Client: The target is a histidine phosphatase family protein from Nisaea, possibly a single domain of it.

Target sequence: MAKSLILLRHAKSSWSRPGLDDFDRPLNRRGERAAHVIGLFLKQENVAPDLVLCSAAKRTLQTWEAIRPNLPQSTAFEETAAIYEAGIGQLYKTLSEVSDNAGTILMIGHNPGLERLTASLCQGQAGEQMARVLEKFPTGALALIDLRIESWSAIAPGIGTLTRFVTPKELV

Starting minibinder: QPRERIDESDPEEVAFVRANMEAFLALLRRYAGDEEEIEAISESVDEFMEENGVDDDQAARALRR

A model of the two together, with the target as the first chain:
Amino acid sequence: MAKSLILLRHAKSSWSRPGLDDFDRPLNRRGERAAHVIGLFLKQENVAPDLVLCSAAKRTLQTWEAIRPNLPQSTAFEETAAIYEAGIGQLYKTLSEVSDNAGTILMIGHNPGLERLTASLCQGQAGEQMARVLEKFPTGALALIDLRIESWSAIAPGIGTLTRFVTPKELV
Amino acid sequence: QPRERIDESDPEEVAFVRANMEAFLALLRRYAGDEEEIEAISESVDEFMEENGVDDDQAARALRR
């Protein structure tokens, strides 16, 4: 069965507490609102993952908590430190190990990993949506990618098609 | 059009980001407990980042040694 991947960069984080480690930096108020708006978008468009893979950083977990009420209760969730500040190789590895029972994954992560992963999966793709990704993948942005594979173990560069790229800015 | 993001491979651009972020963090420490000033400084951080094409992850990396 064909696979789908949804990439979500965490919403805007706070710089108001200078003594926090980066891992522990929370969303700011604007980021909380943006994450809520992204959650509503997913519900309105009937975009629902089977499995969520979320970085263990505070800001990614808070982004998840804001969108979670808009997803089916059956949605599986896995928190992992492997995604935190992960490069493209680690992101591919993490995805390649997912059970094929999951048809659609939502990955909540960080840049530059997410923007590089998008560009790598969809390399060679032209058009406005891909141009926007290459220009900027901001906090709270969501990329919807169709994968031309039937097993996560086959995930590789050039097998994806970016079907939508959505930012919180364009939704408000 | 103008530059939309910082080039992290250029050490002068990384140093620029680090210096400004360190200055903002020093202001936030100085005004700790003053909610109005903390909010104003935080907005200035967001404006700096937007104007210079710096995002959260880049700022975090620039602040590390």

Consultant: All structures and binding effects here come from computation rather than measurement.

Client: What happens with isoleucine in place of the binder's Ala59?

Consultant: The substitution is predicted to weaken binding greatly. Ala59, in the third helix, rests against the target's Trp15, and with isoleucine there is no reliable bound model. A branched side chain may be too bulky for that space.

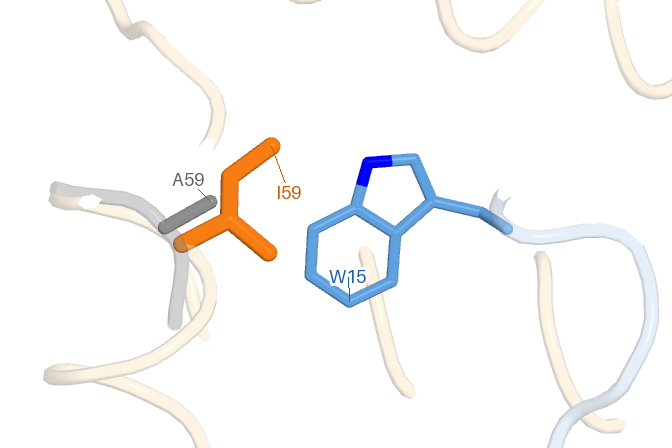
Isoleucine in place of binder Ala59 near target Trp15, with the old side chain gray, the new one orange and the target blue. Each close-up shows one of several predicted models, with close polar atoms joined by dashes; the text counts only contacts that most of the models share.

Client: And glutamine in place of Asp57?

Consultant: That is a large predicted loss. This third-helix aspartate forms salt bridges with the target's Arg9 and Arg59, and touches its Asn111, hydrogen bonding to the backbone. The variant's placement is uncertain, but glutamine plausibly gives up the charge pairing without offering anything in return.

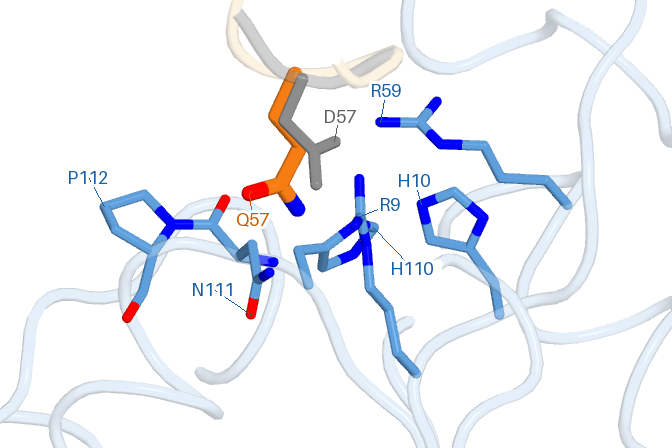
Glutamine in place of binder Asp57, laid onto the template's pose, near target Arg9, Arg59 and Asn111.

Client: What about tryptophan in place of Arg5, with glutamate in place of Asp55?

Consultant: The pair is expected to hurt badly, and no dependable complex emerges. Both positions lie in binder loops. Arg5 pairs with the target's Glu115 and hydrogen bonds to the backbone of its Leu134 and Glu135, while Asp55 pairs with target Arg9. Tryptophan removes a charge and glutamate lengthens a side chain, so either could be responsible.

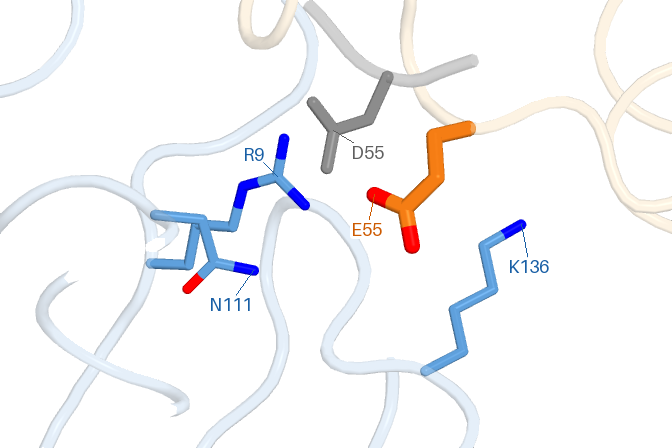
Glutamate in place of binder Asp55, near target Arg9, Asn111 and Lys136.

Client: How does leucine in place of Met21 fare?

Consultant: It underperforms by a wide margin in silico. Met21 reaches from the first helix to the target's Trp15, whereas the leucine variant cannot be placed with confidence. Both are hydrophobic, so methionine's reach and flexibility may be what matters.

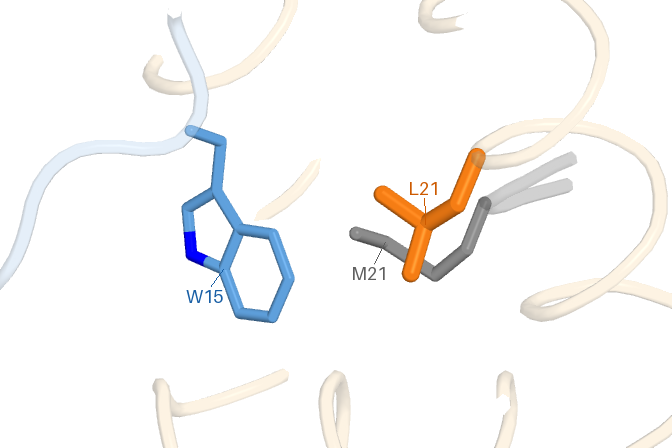
Leucine in place of binder Met21, beside target Trp15.

Client: Asparagine in place of Arg61?

Consultant: The predicted effect is neutral, so the starting design remains the template. Arg61, in the third helix, hydrogen bonds to the backbone of target Asn111, while asparagine only grazes target Glu85. The binder's Met49 and Asp56 also lose packing against target Trp15 and Lys12, respectively. The arginine's hydrogen bond appears dispensable.

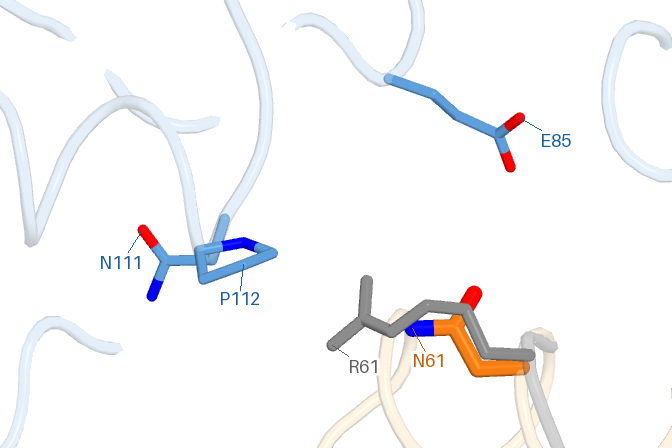
Asparagine in place of binder Arg61, near target Glu85, Asn111 and Pro112.

Client: What about phenylalanine in place of Leu25, plus glutamate in place of Ser42?

Consultant: Together they are predicted to strengthen binding, and both enter the template. In the first helix, Leu25 touches the target's Pro18, while phenylalanine meets both Pro18 and Trp15. In the second, Ser42 hardly reaches target Ser16, while glutamate lies against it and hydrogen bonds to target Ser14 and the Trp15 backbone. Binder Asp56 also trades its contacts with target Lys12 for a salt bridge to target Arg25. Broader ring packing and new hydrogen bonds could each help, so neither substitution gets sole credit.

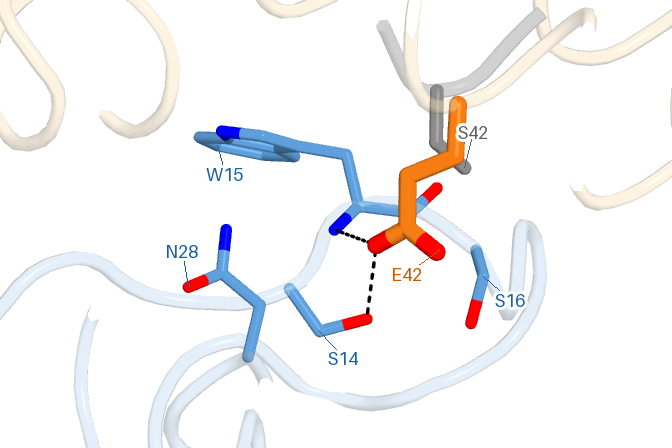
Glutamate in place of binder Ser42, near target Ser14, Trp15, Ser16 and Asn28.

Client: And isoleucine in place of Asp57?

Consultant: This is a predicted gain, and the template now includes Ile57. The aspartate's salt bridges to target Arg9 and Arg59 give way to packing against target Tyr84, Glu85 and His110. Binder Asp56 now pairs with those arginines. Isoleucine probably supplies a nonpolar fit that the polar glutamine could not, though that substitution was made on an earlier template.

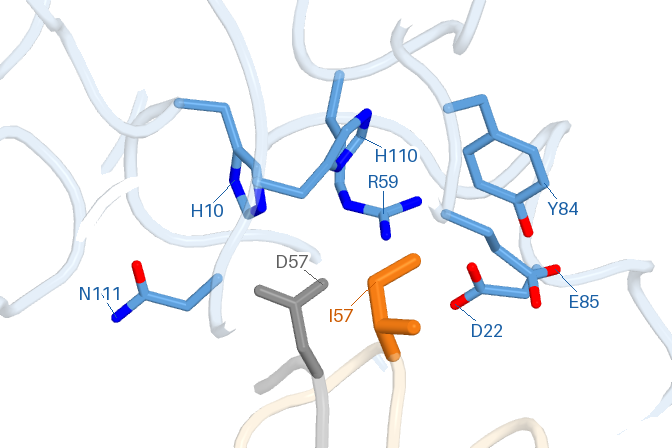
Isoleucine in place of binder Asp57, near target Arg59, Tyr84, Glu85, His110 and Asn111.

Client: What of isoleucine in place of Val45, with proline in place of Asp56?

Consultant: The predicted effect is strongly negative. Position 45, in the second helix, touches the target's Trp15 with either side chain. Proline also keeps a Trp15 contact, but loses Asp56's salt bridges to target Arg9, Arg25 and Arg59 and its hydrogen bond to target His10. Leaving that basic pocket without its acidic partner is the likelier cause, although the two substitutions are not separated.

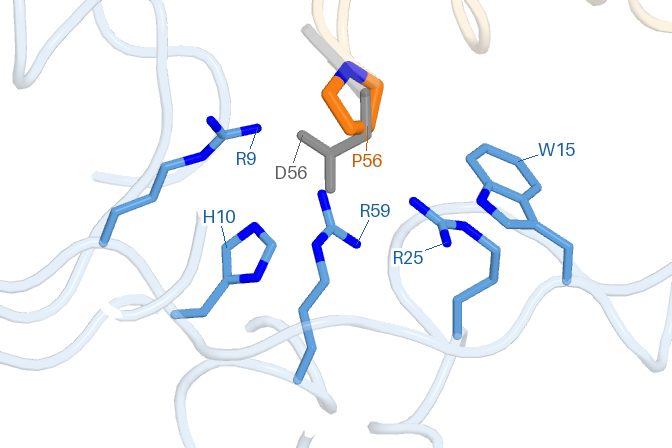
Proline in place of binder Asp56, near target Arg9, His10, Trp15, Arg25 and Arg59.

Client: Phenylalanine in place of Asp46?

Consultant: Binding is predicted to weaken sharply. Asp46, in the second helix, forms a salt bridge with the target's Lys12, and the variant has no trustworthy binding arrangement. A bulky, uncharged ring presumably suits this positive patch poorly.

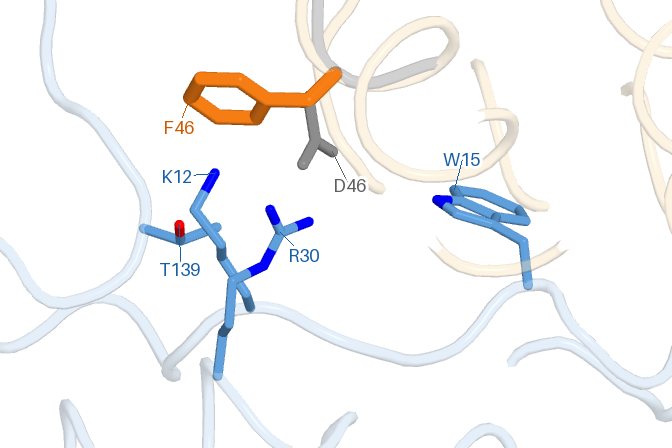
Phenylalanine in place of binder Asp46, laid onto the template's pose, near target Lys12, Trp15 and Arg30.

Client: How about isoleucine in place of Pro2 and tyrosine in place of Val45?

Consultant: That variant heavily underperforms in silico, with no convincing docked structure. Pro2, in the opening loop, has no consistent target contact, while Val45 sits against target Trp15. Tyrosine may crowd that ring, but an effect from position 2 cannot be excluded.

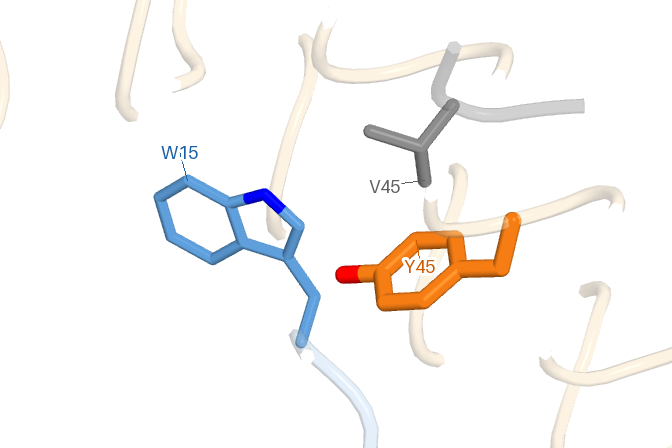
Tyrosine in place of binder Val45, beside target Trp15.

Client: Lysine in place of Arg3, along with asparagine in place of Asp56?

Consultant: This combination is expected to hurt. Neither side chain at loop position 3 holds on to the target. Asn56 stays against target Trp15 and hydrogen bonds to target Ser13, but the salt bridges to the arginines disappear, as does the bond to target His10. Lost charge is the probable explanation, though this pair alone cannot establish it.

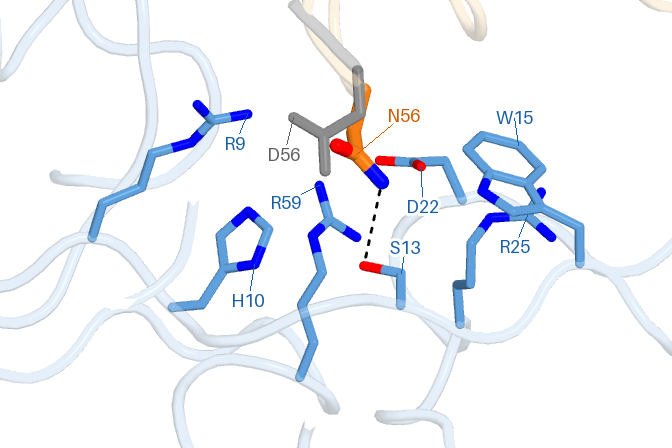
Asparagine in place of binder Asp56, near target Arg9, His10, Ser13, Trp15, Arg25 and Arg59.

Client: What does tryptophan in place of Met49 do?

Consultant: It brings a large predicted loss. Met49 extends from the second helix onto the target's Trp15, and the modelled complex becomes unreliable with the substitution. A rigid double ring may not fit where a flexible chain does.

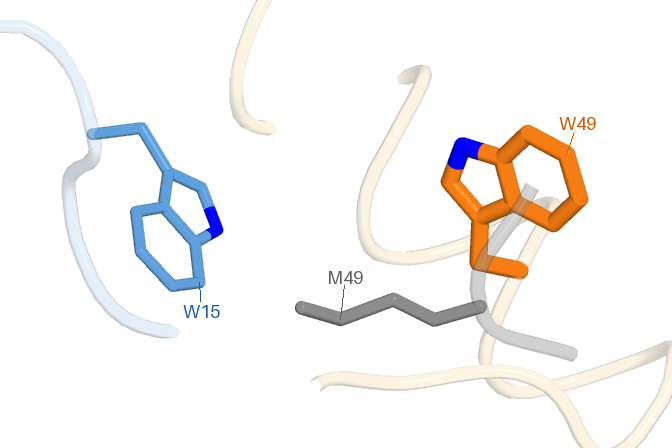
Tryptophan in place of binder Met49, laid onto the template's pose, beside target Trp15.

Client: And tryptophan in place of the binder's Arg29, with valine in place of Asp55?

Consultant: The two are expected to hurt severely, leaving the binder's position unresolved. In the template, this first-helix arginine lies against target Pro18. Asp55 pairs with target Arg9 and hydrogen bonds to target Asn111, despite sitting near the like-charged target Glu115. Valine's side chain can make neither bond, but the tryptophan may share the blame.

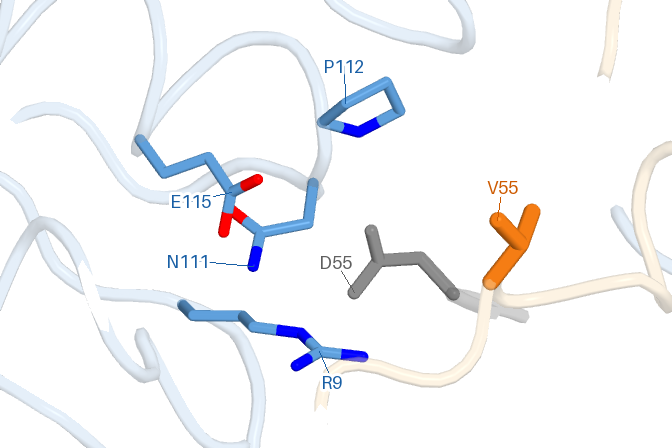
Valine in place of binder Asp55, laid onto the template's pose, near target Arg9, Asn111, Pro112 and Glu115.

Client: What about histidine in place of Asp55 and proline in place of Arg61?

Consultant: Here the predicted effect is very negative. Histidine touches target Asn111 and Pro112 but lacks the salt bridge to target Arg9. Proline drops the salt bridge that Arg61 makes with target Glu85 in this template, and may distort the third helix. Binder Ile57 also loses contact with target His110. Either substitution could account for the result.

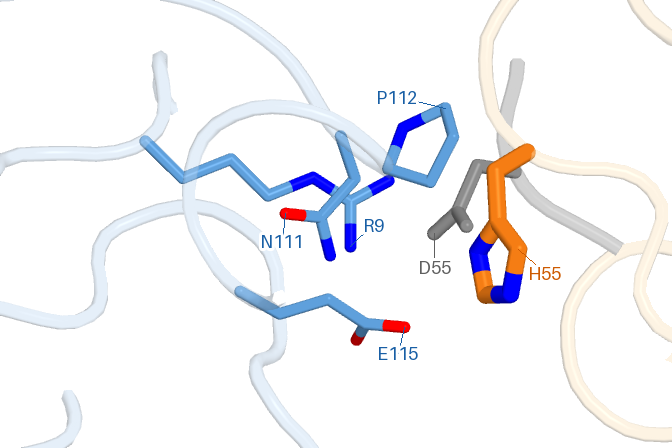
Histidine in place of binder Asp55, near target Arg9, Asn111, Pro112 and Glu115.

Client: And asparagine in place of Asp56 on its own?

Consultant: It is predicted to weaken binding, so the earlier lysine at position 3 is not needed for a loss. Asparagine hydrogen bonds to target His10 and Ser13 and touches target Trp15 and Arg25, but forms no salt bridges. Since its shape is so close to aspartate's, the negative charge appears to be what this pocket rewards.

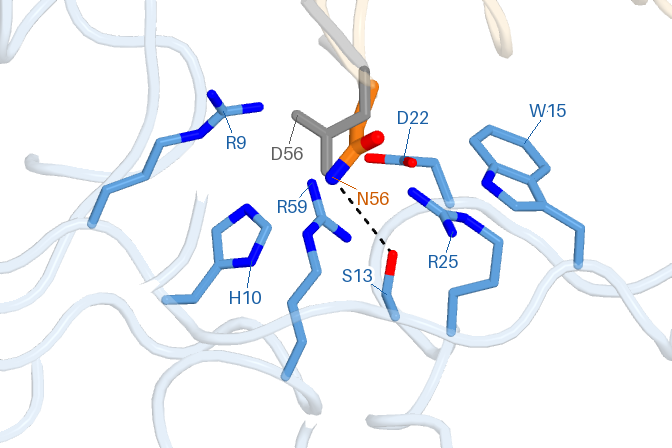
Asparagine in place of binder Asp56, with target Arg9, His10, Ser13, Trp15, Arg25 and Arg59 around it.

Client: Phenylalanine in place of Leu28?

Consultant: It outperforms the template in silico and is carried forward. Leu28, in the first helix, touches the target's Trp15, while phenylalanine spans both Trp15 and Ser16. Binder Ala59 gains contact with Trp15, binder Glu39 switches from target Arg30 to target Arg29, and binder Arg29 leaves target Pro18. The broader ring probably covers this target loop more fully.

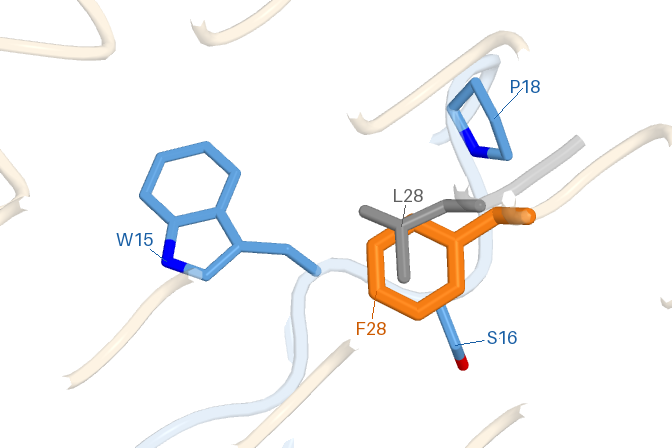
Phenylalanine in place of binder Leu28, near target Trp15, Ser16 and Pro18.

Client: Which design is best overall?

Consultant: The one carrying Phe25, Phe28, Glu42 and Ile57. It shows a large predicted gain over the start, and its interface is modelled with confidence.

Final sequence: QPRERIDESDPEEVAFVRANMEAFFALFRRYAGDEEEIEAIEESVDEFMEENGVDDIQAARALRR

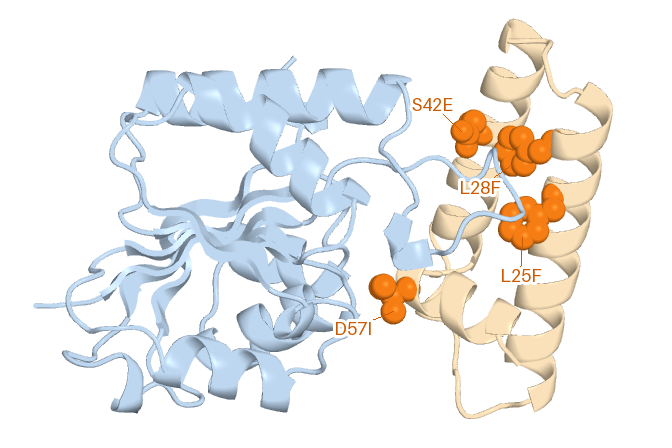
The final complex, with the target pale blue, the binder pale orange and the side chains that differ from the start as orange spheres.

Client: So what does this target want from a binder?

Consultant: The predictions favor a close hydrophobic fit around the target's Trp15, made by binder Met21, Phe25, Phe28, Val45, Met49 and Ala59. Aromatic rings suit positions 25 and 28, with the evidence cleaner at 28. Elsewhere they favor keeping methionine at 21 and 49, alanine at 59 and, less certainly, valine at 45.

They also favor acidic side chains facing the target's basic residues: Asp56 in the pocket of target Arg9, Arg25 and Arg59, Asp46 near target Lys12 and Arg30, and probably Asp55 beside target Arg9. Position 57 does better with isoleucine against target Tyr84, Glu85 and His110. Binder Glu42 adds hydrogen bonds to the Trp15 loop, and binder Arg5 and Arg64 pair with target Glu115 and Glu85, though their separate contributions are unknown.

The predictions argue against removing the charge at binder positions 46 or 56, putting glutamine at 57, or fitting branched or bulkier side chains at 21, 49 and 59.